Interviewer: A helix methionine, touched by several binder side chains, marks this site on EthD, the ethyl tert-butyl ether degradation protein from Hirsutella.

The target sequence is MPAIVMITYARSPDLQFNHSHYYSTHMPLCNQKWAKYGFQSWDVVEMTEDSPYALMCVMRWTSMEAYQKAMQEEGAEIMADIKNFTNVRPVALKGTVKEQWSAGK

The starting nanobody is QVQLVESGGGLAKPGGSLRLSCVATGTGFIPYAMGWYRQAPGKDRELVAEISAGGSTKYADSVKGRFTISRDDAKNAVYLQMSDLKSEDTAVYYCNIEAILFGSDVDEFEDYWGQGTRVTVSS

Predicted starting complex, target first:
Amino acid sequence: MPAIVMITYARSPDLQFNHSHYYSTHMPLCNQKWAKYGFQSWDVVEMTEDSPYALMCVMRWTSMEAYQKAMQEEGAEIMADIKNFTNVRPVALKGTVKEQWSAGK
Amino acid sequence: QVQLVESGGGLAKPGGSLRLSCVATGTGFIPYAMGWYRQAPGKDRELVAEISAGGSTKYADSVKGRFTISRDDAKNAVYLQMSDLKSEDTAVYYCNIEAILFGSDVDEFEDYWGQGTRVTVSS
């Protein structure tokens, strides 16, 4: 079953977040390292000002097992890069897709 | 749960050597950075050495060229080879492991700290 993993970055008064590094280095590193692990897509979402989160990355995987294998085998270098763009420790919310609908193009 | 067990501290003479070991035990975690910090009496805890999952290392200027950090991912272990020890190296040494902890619904990024192992260098 497909899985969604949402990487969340909490909003706080002392938040530091380098968007340039995130878009130009961190996310391409994820694409590079996880290409062979069923990593399907991601959206980086800039959250609205009232949200307790500043930013969220919504990742889509072929399965929860694919996500876990990708993290186990190629995740550590990606996680070590987090300190290069933010002072926040993210929290990953994860689940399997049970139902879906799309309007198409 | 993750538990860190440090060993290898003790008494050394100036110019001597010690090897610190730290083993992380537990399930459901992946370390992505491991390091050693130290705290001398009356001083703040300071970074001594850090090693990232890709093998990149960082050393405090005061120990560069004398200390070597290494990791063994199969054992979830980090080591500090201390050579050419000086009295200024006297401190409690703490191992630190940064890891993701896999939960059933939420994965969390956490720091884990050892209890400390004392290193004393005396002439």
């Amino acid at each position: 079953m497909p899985a969604i993993v949402m990487i969340t970055y909490a909003r706080s008064p002392d938040l530091q977040f380098n968007h340039s590094h995130y878009y130009s280095t961190h996310m391409p590193l994820c694409n590079q390292k996880w290409a062979k692990y069923g990593f399907q897509s991601w959206d980086v979402v800039e959250m609205t000002e009232d949200s307790p989160y500043a930013l969220m990355c919504v990742m889509r995987w072929t399965s929860m097992e694919a996500y876990q294998k990708a993290m186990q085998e190629e995740g550590a270098e990606i996680m070590a890069d987090i300190k290069n763009f933010t002072n926040v420790r993210p929290v990953a919310l994860k689940g399997t897709v049970k139902e879906q609908w799309s309007a198409g193009k | 749960q993750v538990q860190l067990v440090e060993s290898g501290g003790g008494l050394a003479k100036p110019g001597g050597s010690l090897r610190l070991s730290c083993v992380a035990t537990g399930t459901g975690f992946i370390p992505y950075a491991m390091g050693w910090y130290r705290q001398a009496p009356g001083k703040d805890r300071e970074l001594v050495a850090e090693i990232s999952a890709g093998g990149s290392t960082k050393y405090a200027d005061s120990v560069k060229g004398r200390f070597t950090i290494s990791r063994d991912d199969a054992k979830n272990a980090v080591y500090l080879q201390m050579s050419d020890l000086k009295s200024e190296d006297t401190a409690v040494y703490y191992c630190n492991i940064e890891a993701i902890l896999f939960g059933s619904d939420v994965d969390e990024f956490e720091d884990y700290w050892g209890q400390g192992t004392r290193v004393t260098v005396s002439s």

How do they meet?

Designer: Every structure and effect on binding here is computed, with no assay behind it. Numbering runs sequentially along each chain, without an antibody scheme. The binder's Tyr32, Ile100 and Phe109 surround that methionine, target Met79, while CDR3 runs along the target strand from Val91 to Lys94.

Interviewer: Phe102Pro changes a CDR3 residue resting on target Met71. Is predicted binding preserved, improved or reduced?

Designer: Greatly reduced, and the model finds no reliable pose. Proline probably both removes an aromatic contact and constrains the loop's backbone.

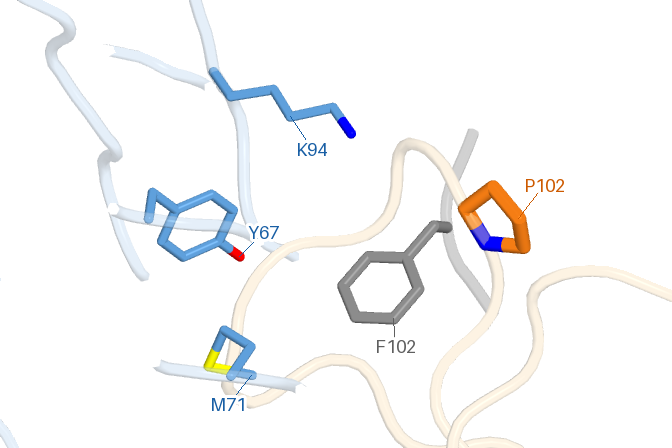
Phe102Pro overlaid on the earlier pose near target Tyr67, Met71 and Lys94, with the old side chain gray, the new orange and the target blue. These views use one predicted model apiece and draw its polar contacts as dashes; the discussion ignores those that don't recur across predictions.

Interviewer: CDR3's Asp107 hydrogen-bonds to target Tyr67, pairs backbones with Ala92 and forms a salt bridge with Lys94. Is Asp107Arg harmful or helpful?

Designer: Very harmful, the model suggests, leaving no dependable pose. A long, positive side chain likely repels the lysine that aspartate attracts.

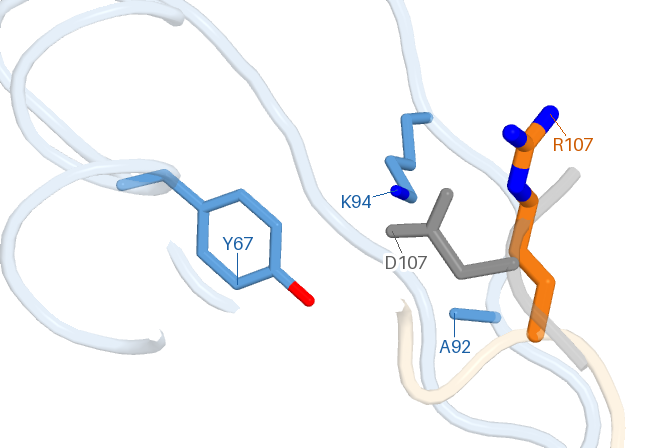
Asp107Arg with target Tyr67, Ala92 and Lys94.

Interviewer: Ile100, in CDR3, lies against target Met79. After Ile100Phe, does predicted binding go down?

Designer: No, it goes up, making this the running best. Phe100 reaches both Met71 and Met79, and its broad ring plausibly fills the space between these flexible, nonpolar side chains. Binder Glu98 and Glu108 also gain contacts with target Arg89 and Val91, respectively.

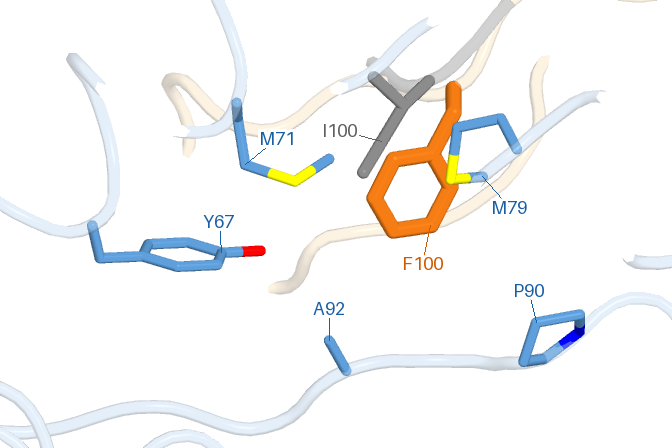
Ile100Phe with target Tyr67, Met71, Met79, Pro90 and Ala92.

Interviewer: Ser52, in CDR2, only grazes target Lys83. Does Ser52Pro tighten or loosen the modelled complex?

Designer: Neither, so the running best stands. Proline makes no lasting contact, but serine seems to offer little to lose.

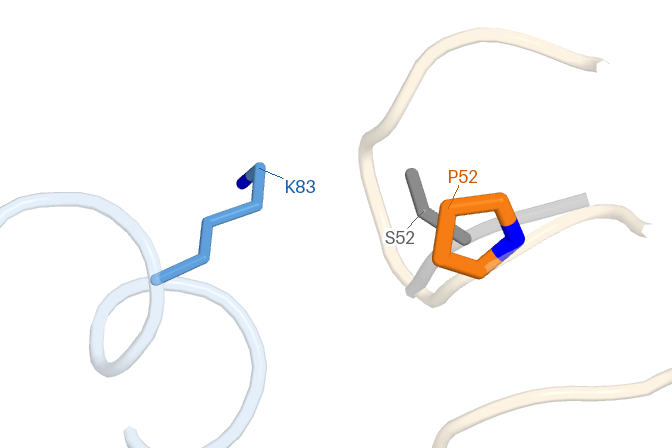
Ser52Pro with target Lys83.

Interviewer: Phe102 now touches target Gln68, Met71 and Gln72, and both it and its CDR3 neighbour Ser104 make backbone hydrogen bonds to Lys94. Is Phe102Tyr with Ser104Asn an improvement over the running best?

Designer: No, it's predicted to be on par and isn't kept. Those contacts all persist, perhaps because the ring remains and backbone bonds can tolerate different side chains.

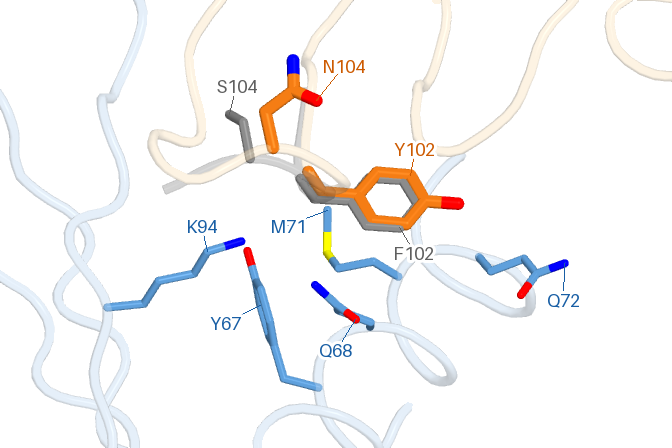
Phe102Tyr and Ser104Asn with target Tyr67, Gln68, Met71, Gln72 and Lys94.

Interviewer: In CDR3, Glu98 forms a salt bridge with target Arg89, and Glu108 touches Val91. How does predicted binding fare with Glu98Ile plus Glu108Lys?

Designer: It's sharply reduced, with no trustworthy pose. Losing two acids and adding a base probably suits this positively charged site poorly, though neither mutation can be blamed individually.

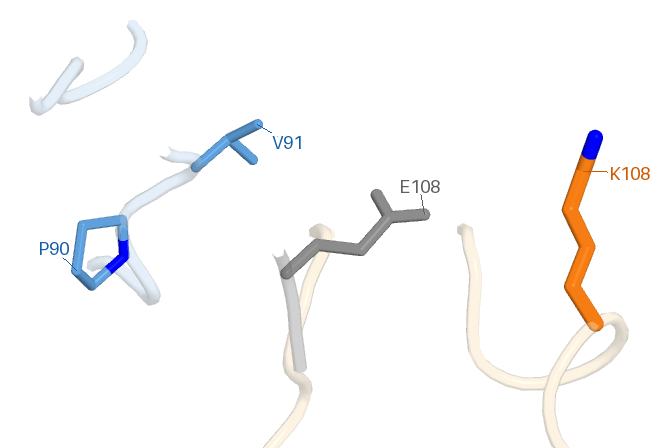
Glu108Lys overlaid on the earlier pose near target Pro90 and Val91.

Interviewer: CDR1's Ile30 nestles against target Met71, Gly75, Ala76 and Met79. Is Ile30Tyr harmful or helpful?

Designer: Harmful, by the prediction. Tyrosine retains only Ala76 and Met79, and binder Phe102 loses target Gln68. The ring may be too bulky to sit so close to the helix.

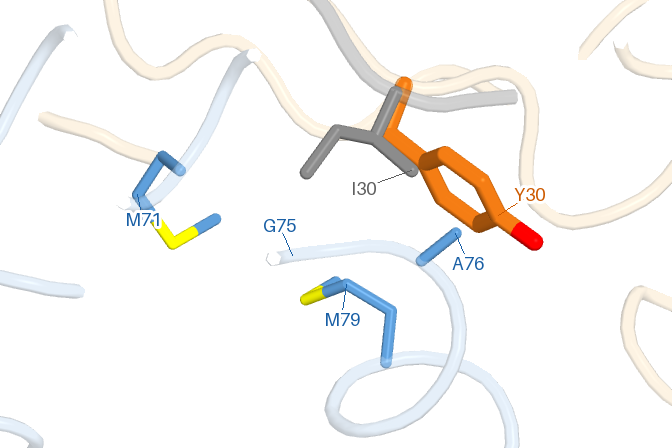
Ile30Tyr with target Met71, Gly75, Ala76 and Met79.

Interviewer: CDR1's Ala33 has no stable contact, and CDR2's Gly54 just brushes target Lys83. With Ala33Glu and Gly54Asn, does predicted binding drop?

Designer: No, it rises, and both join the running best. Glu33 forms a salt bridge with Lys83, Asn54 hydrogen-bonds to target Asn84, and binder Ser52 gains a hydrogen bond to Lys83. Better polar pairing is a likely reason, but the credit can't be divided.

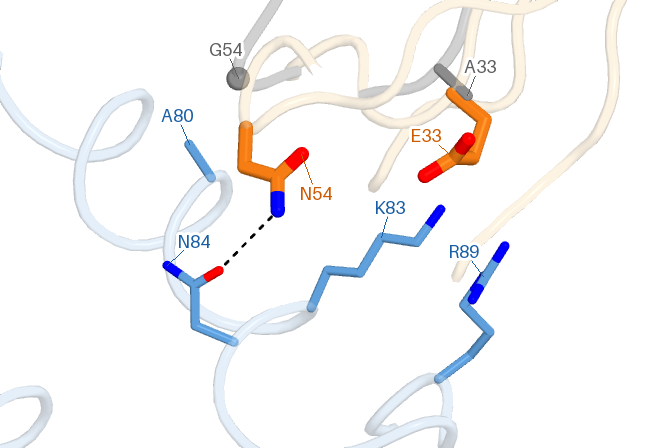
Ala33Glu and Gly54Asn with target Ala80, Lys83, Asn84 and Arg89.

Interviewer: Tyr32, in CDR1, leans on target Met79 and Arg89 and hydrogen-bonds to the backbone of Lys83. Does Tyr32Thr tighten or loosen the modelled complex?

Designer: It tightens it and becomes the running best. Thr32 touches Met79 and Ala80, while binder Ile30, Ala53 and Asn54 gain target Gln72, Ala76 and Glu77, respectively. Some contacts go, including Ser52's hydrogen bond, but the smaller residue may let these loops settle better on the helix.

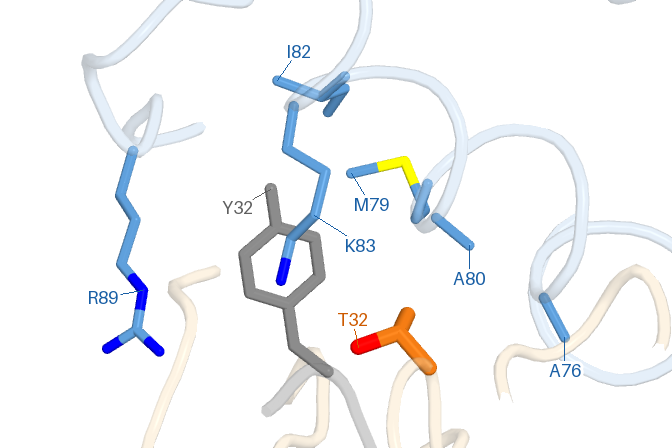
Tyr32Thr with target Ala76, Met79, Ala80, Ile82, Lys83 and Arg89.

Interviewer: CDR3's Glu110 has no lasting hold on the target. Does Glu110Tyr improve on the running best?

Designer: No, it's computed to be about equal and is set aside. Tyrosine finds no partner either, and gains and losses elsewhere seem to cancel.

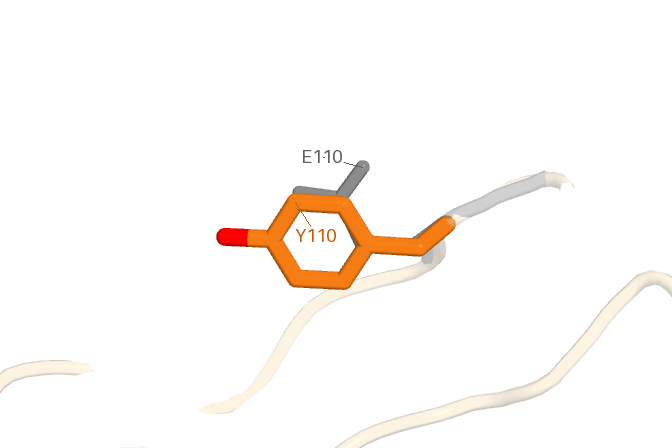
Glu110Tyr, with no target residue close enough to draw.

Interviewer: Thr57, in CDR2, also lacks a steady contact. Does Thr57Ala preserve, improve or reduce predicted binding?

Designer: It reduces it. Alanine likewise makes no steady contact, so the interface doesn't explain this. Threonine might support the loop's shape.

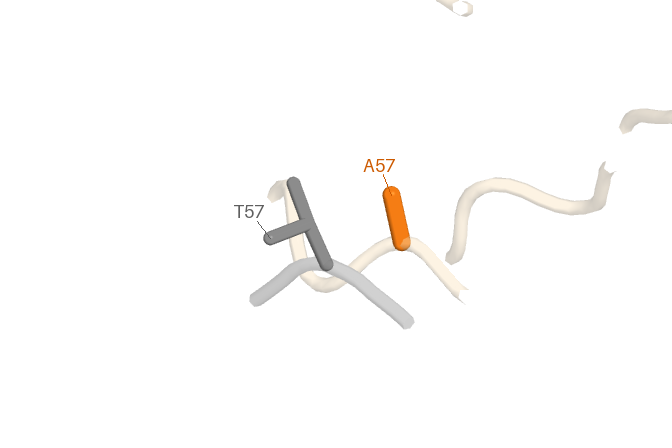
Thr57Ala, with no target residue within drawing range.

Interviewer: CDR1's Pro31 skims target Ala76. Is Pro31Phe harmful or helpful?

Designer: Apparently neither in the model, so proline stays. The ring also only skims Ala76, probably adding little buried surface. Binder Phe102 loses contacts while other residues gain some.

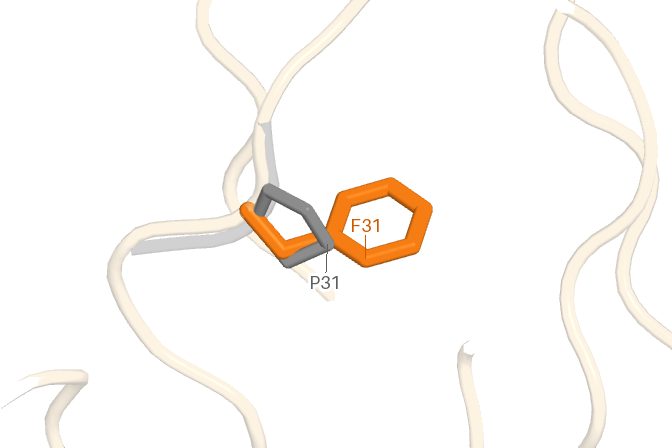
Pro31Phe, with no target residue near enough to show.

Interviewer: Thr57Ala comes paired with Leu101Arg in CDR3, and neither original residue holds the target steadily. Does predicted binding go down?

Designer: Yes, it does. Neither replacement engages the target, and binder Ile30, Thr32 and Ala53 each lose a helix contact, though Phe102 gains a backbone hydrogen bond to target Gln68. Thr57Ala is unfavorable alone, so arginine's own effect is unclear.

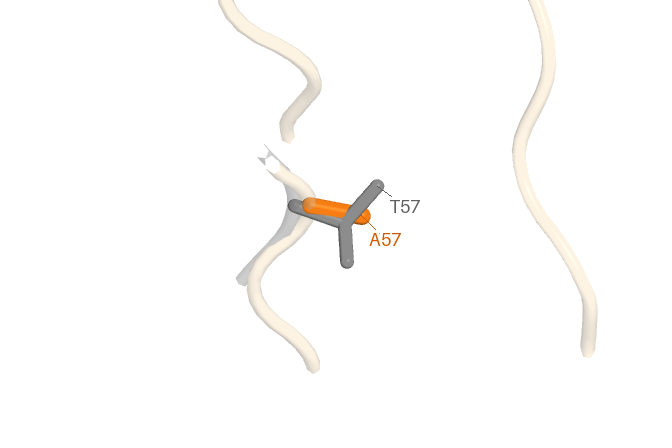
Thr57Ala, with the old binder overlaid on the new pose and no target residue close enough to draw.

Interviewer: Asp107 still links target Tyr67, Ala92 and Lys94. Does Asp107Trp tighten or loosen the modelled complex?

Designer: It loosens it greatly. Tryptophan keeps a hydrogen bond to Tyr67 and touches target Ile7, Met71, Met79, Pro90 and Ala92, but the salt bridge and backbone pairing vanish, along with some binder contacts elsewhere. As with arginine, a bulky residue seems unable to replace aspartate's specific bonds.

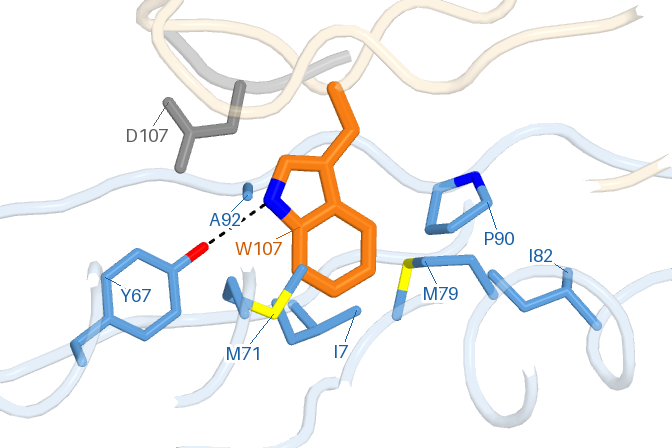
Asp107Trp with target Ile7, Tyr67, Met71, Met79, Ile82, Pro90 and Ala92.

Interviewer: Thr32 touches target Met79 and Ala80, and CDR3's Phe109 covers Met79, Ile82, Arg89 and Pro90. Is Thr32Ser with Phe109Leu an improvement?

Designer: No, it's a predicted step backward. Serine keeps both contacts, whereas leucine loses Ile82 and Pro90. Backbone bonds to target Lys94 also shift. An underfilled hollow is plausible, but neither mutation is isolated.

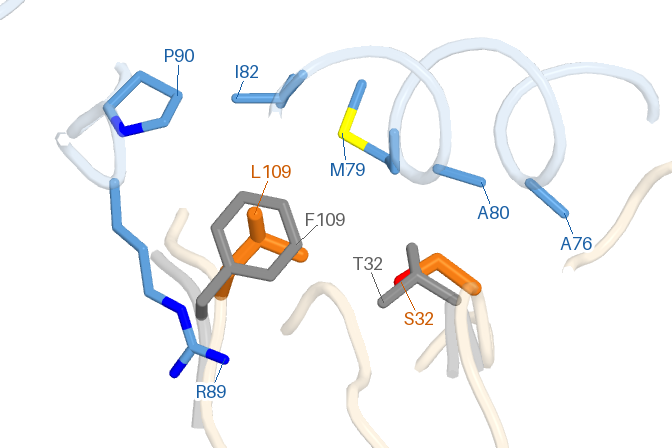
Thr32Ser and Phe109Leu with target Ala76, Met79, Ala80, Ile82, Arg89 and Pro90.

Interviewer: Phe102 touches target Gln68, Met71 and Gln72, with a backbone bond to Lys94. With Phe102Tyr alone, is predicted binding preserved, improved or reduced?

Designer: Reduced. Tyrosine loses Gln68, and binder Ile30, Thr32 and Ala53 lose or swap helix contacts. It was neutral alongside Ser104Asn on an earlier design, so the hydroxyl's cost may depend on its surroundings.

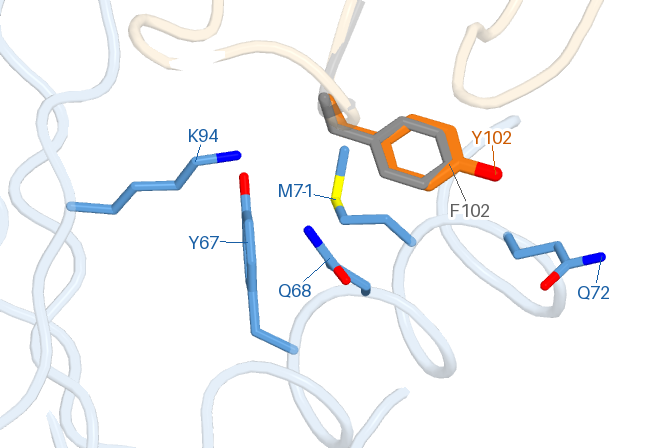
Phe102Tyr with target Tyr67, Gln68, Met71, Gln72 and Lys94.

Interviewer: Which design comes out best overall?

Designer: The one carrying Tyr32Thr, Ala33Glu, Gly54Asn and Ile100Phe. It is predicted to bind far better than the start, with a confidently modelled interface.

Its sequence is QVQLVESGGGLAKPGGSLRLSCVATGTGFIPTEMGWYRQAPGKDRELVAEISANGSTKYADSVKGRFTISRDDAKNAVYLQMSDLKSEDTAVYYCNIEAFLFGSDVDEFEDYWGQGTRVTVSS

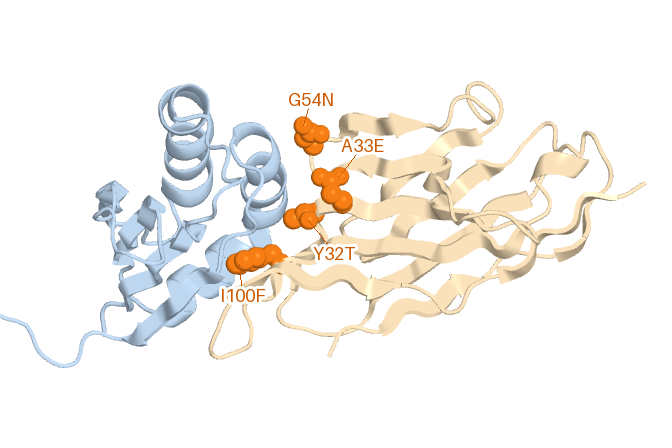
The final complex, target pale blue and binder pale orange, with side chains that differ from the start as orange spheres.

Interviewer: What does this target want from a binder?

Designer: The predictions favor snug, nonpolar cover for target Met71 and Met79: phenylalanine at binder positions 100, 102 and probably 109, with the more compact Ile30 and Thr32 against the helix. Around that patch, they favor acids facing the target's bases: Glu33 and Glu98 at Lys83, Glu98 and Asp111 at Arg89, and Asp107 at Lys94. Asp107 has the clearest support, since the others change only in pairs or not at all. Asn54 fits beside target Glu77, and Thr57 is worth keeping despite its distance.

They disfavor tyrosine at binder positions 30 and 32, proline at 102, large replacements at 107, and swapping out Glu98 and Glu108 together. Extra contacts appear to be no bargain when they cost the salt bridge and backbone pairing that hold CDR3 to the target's strand.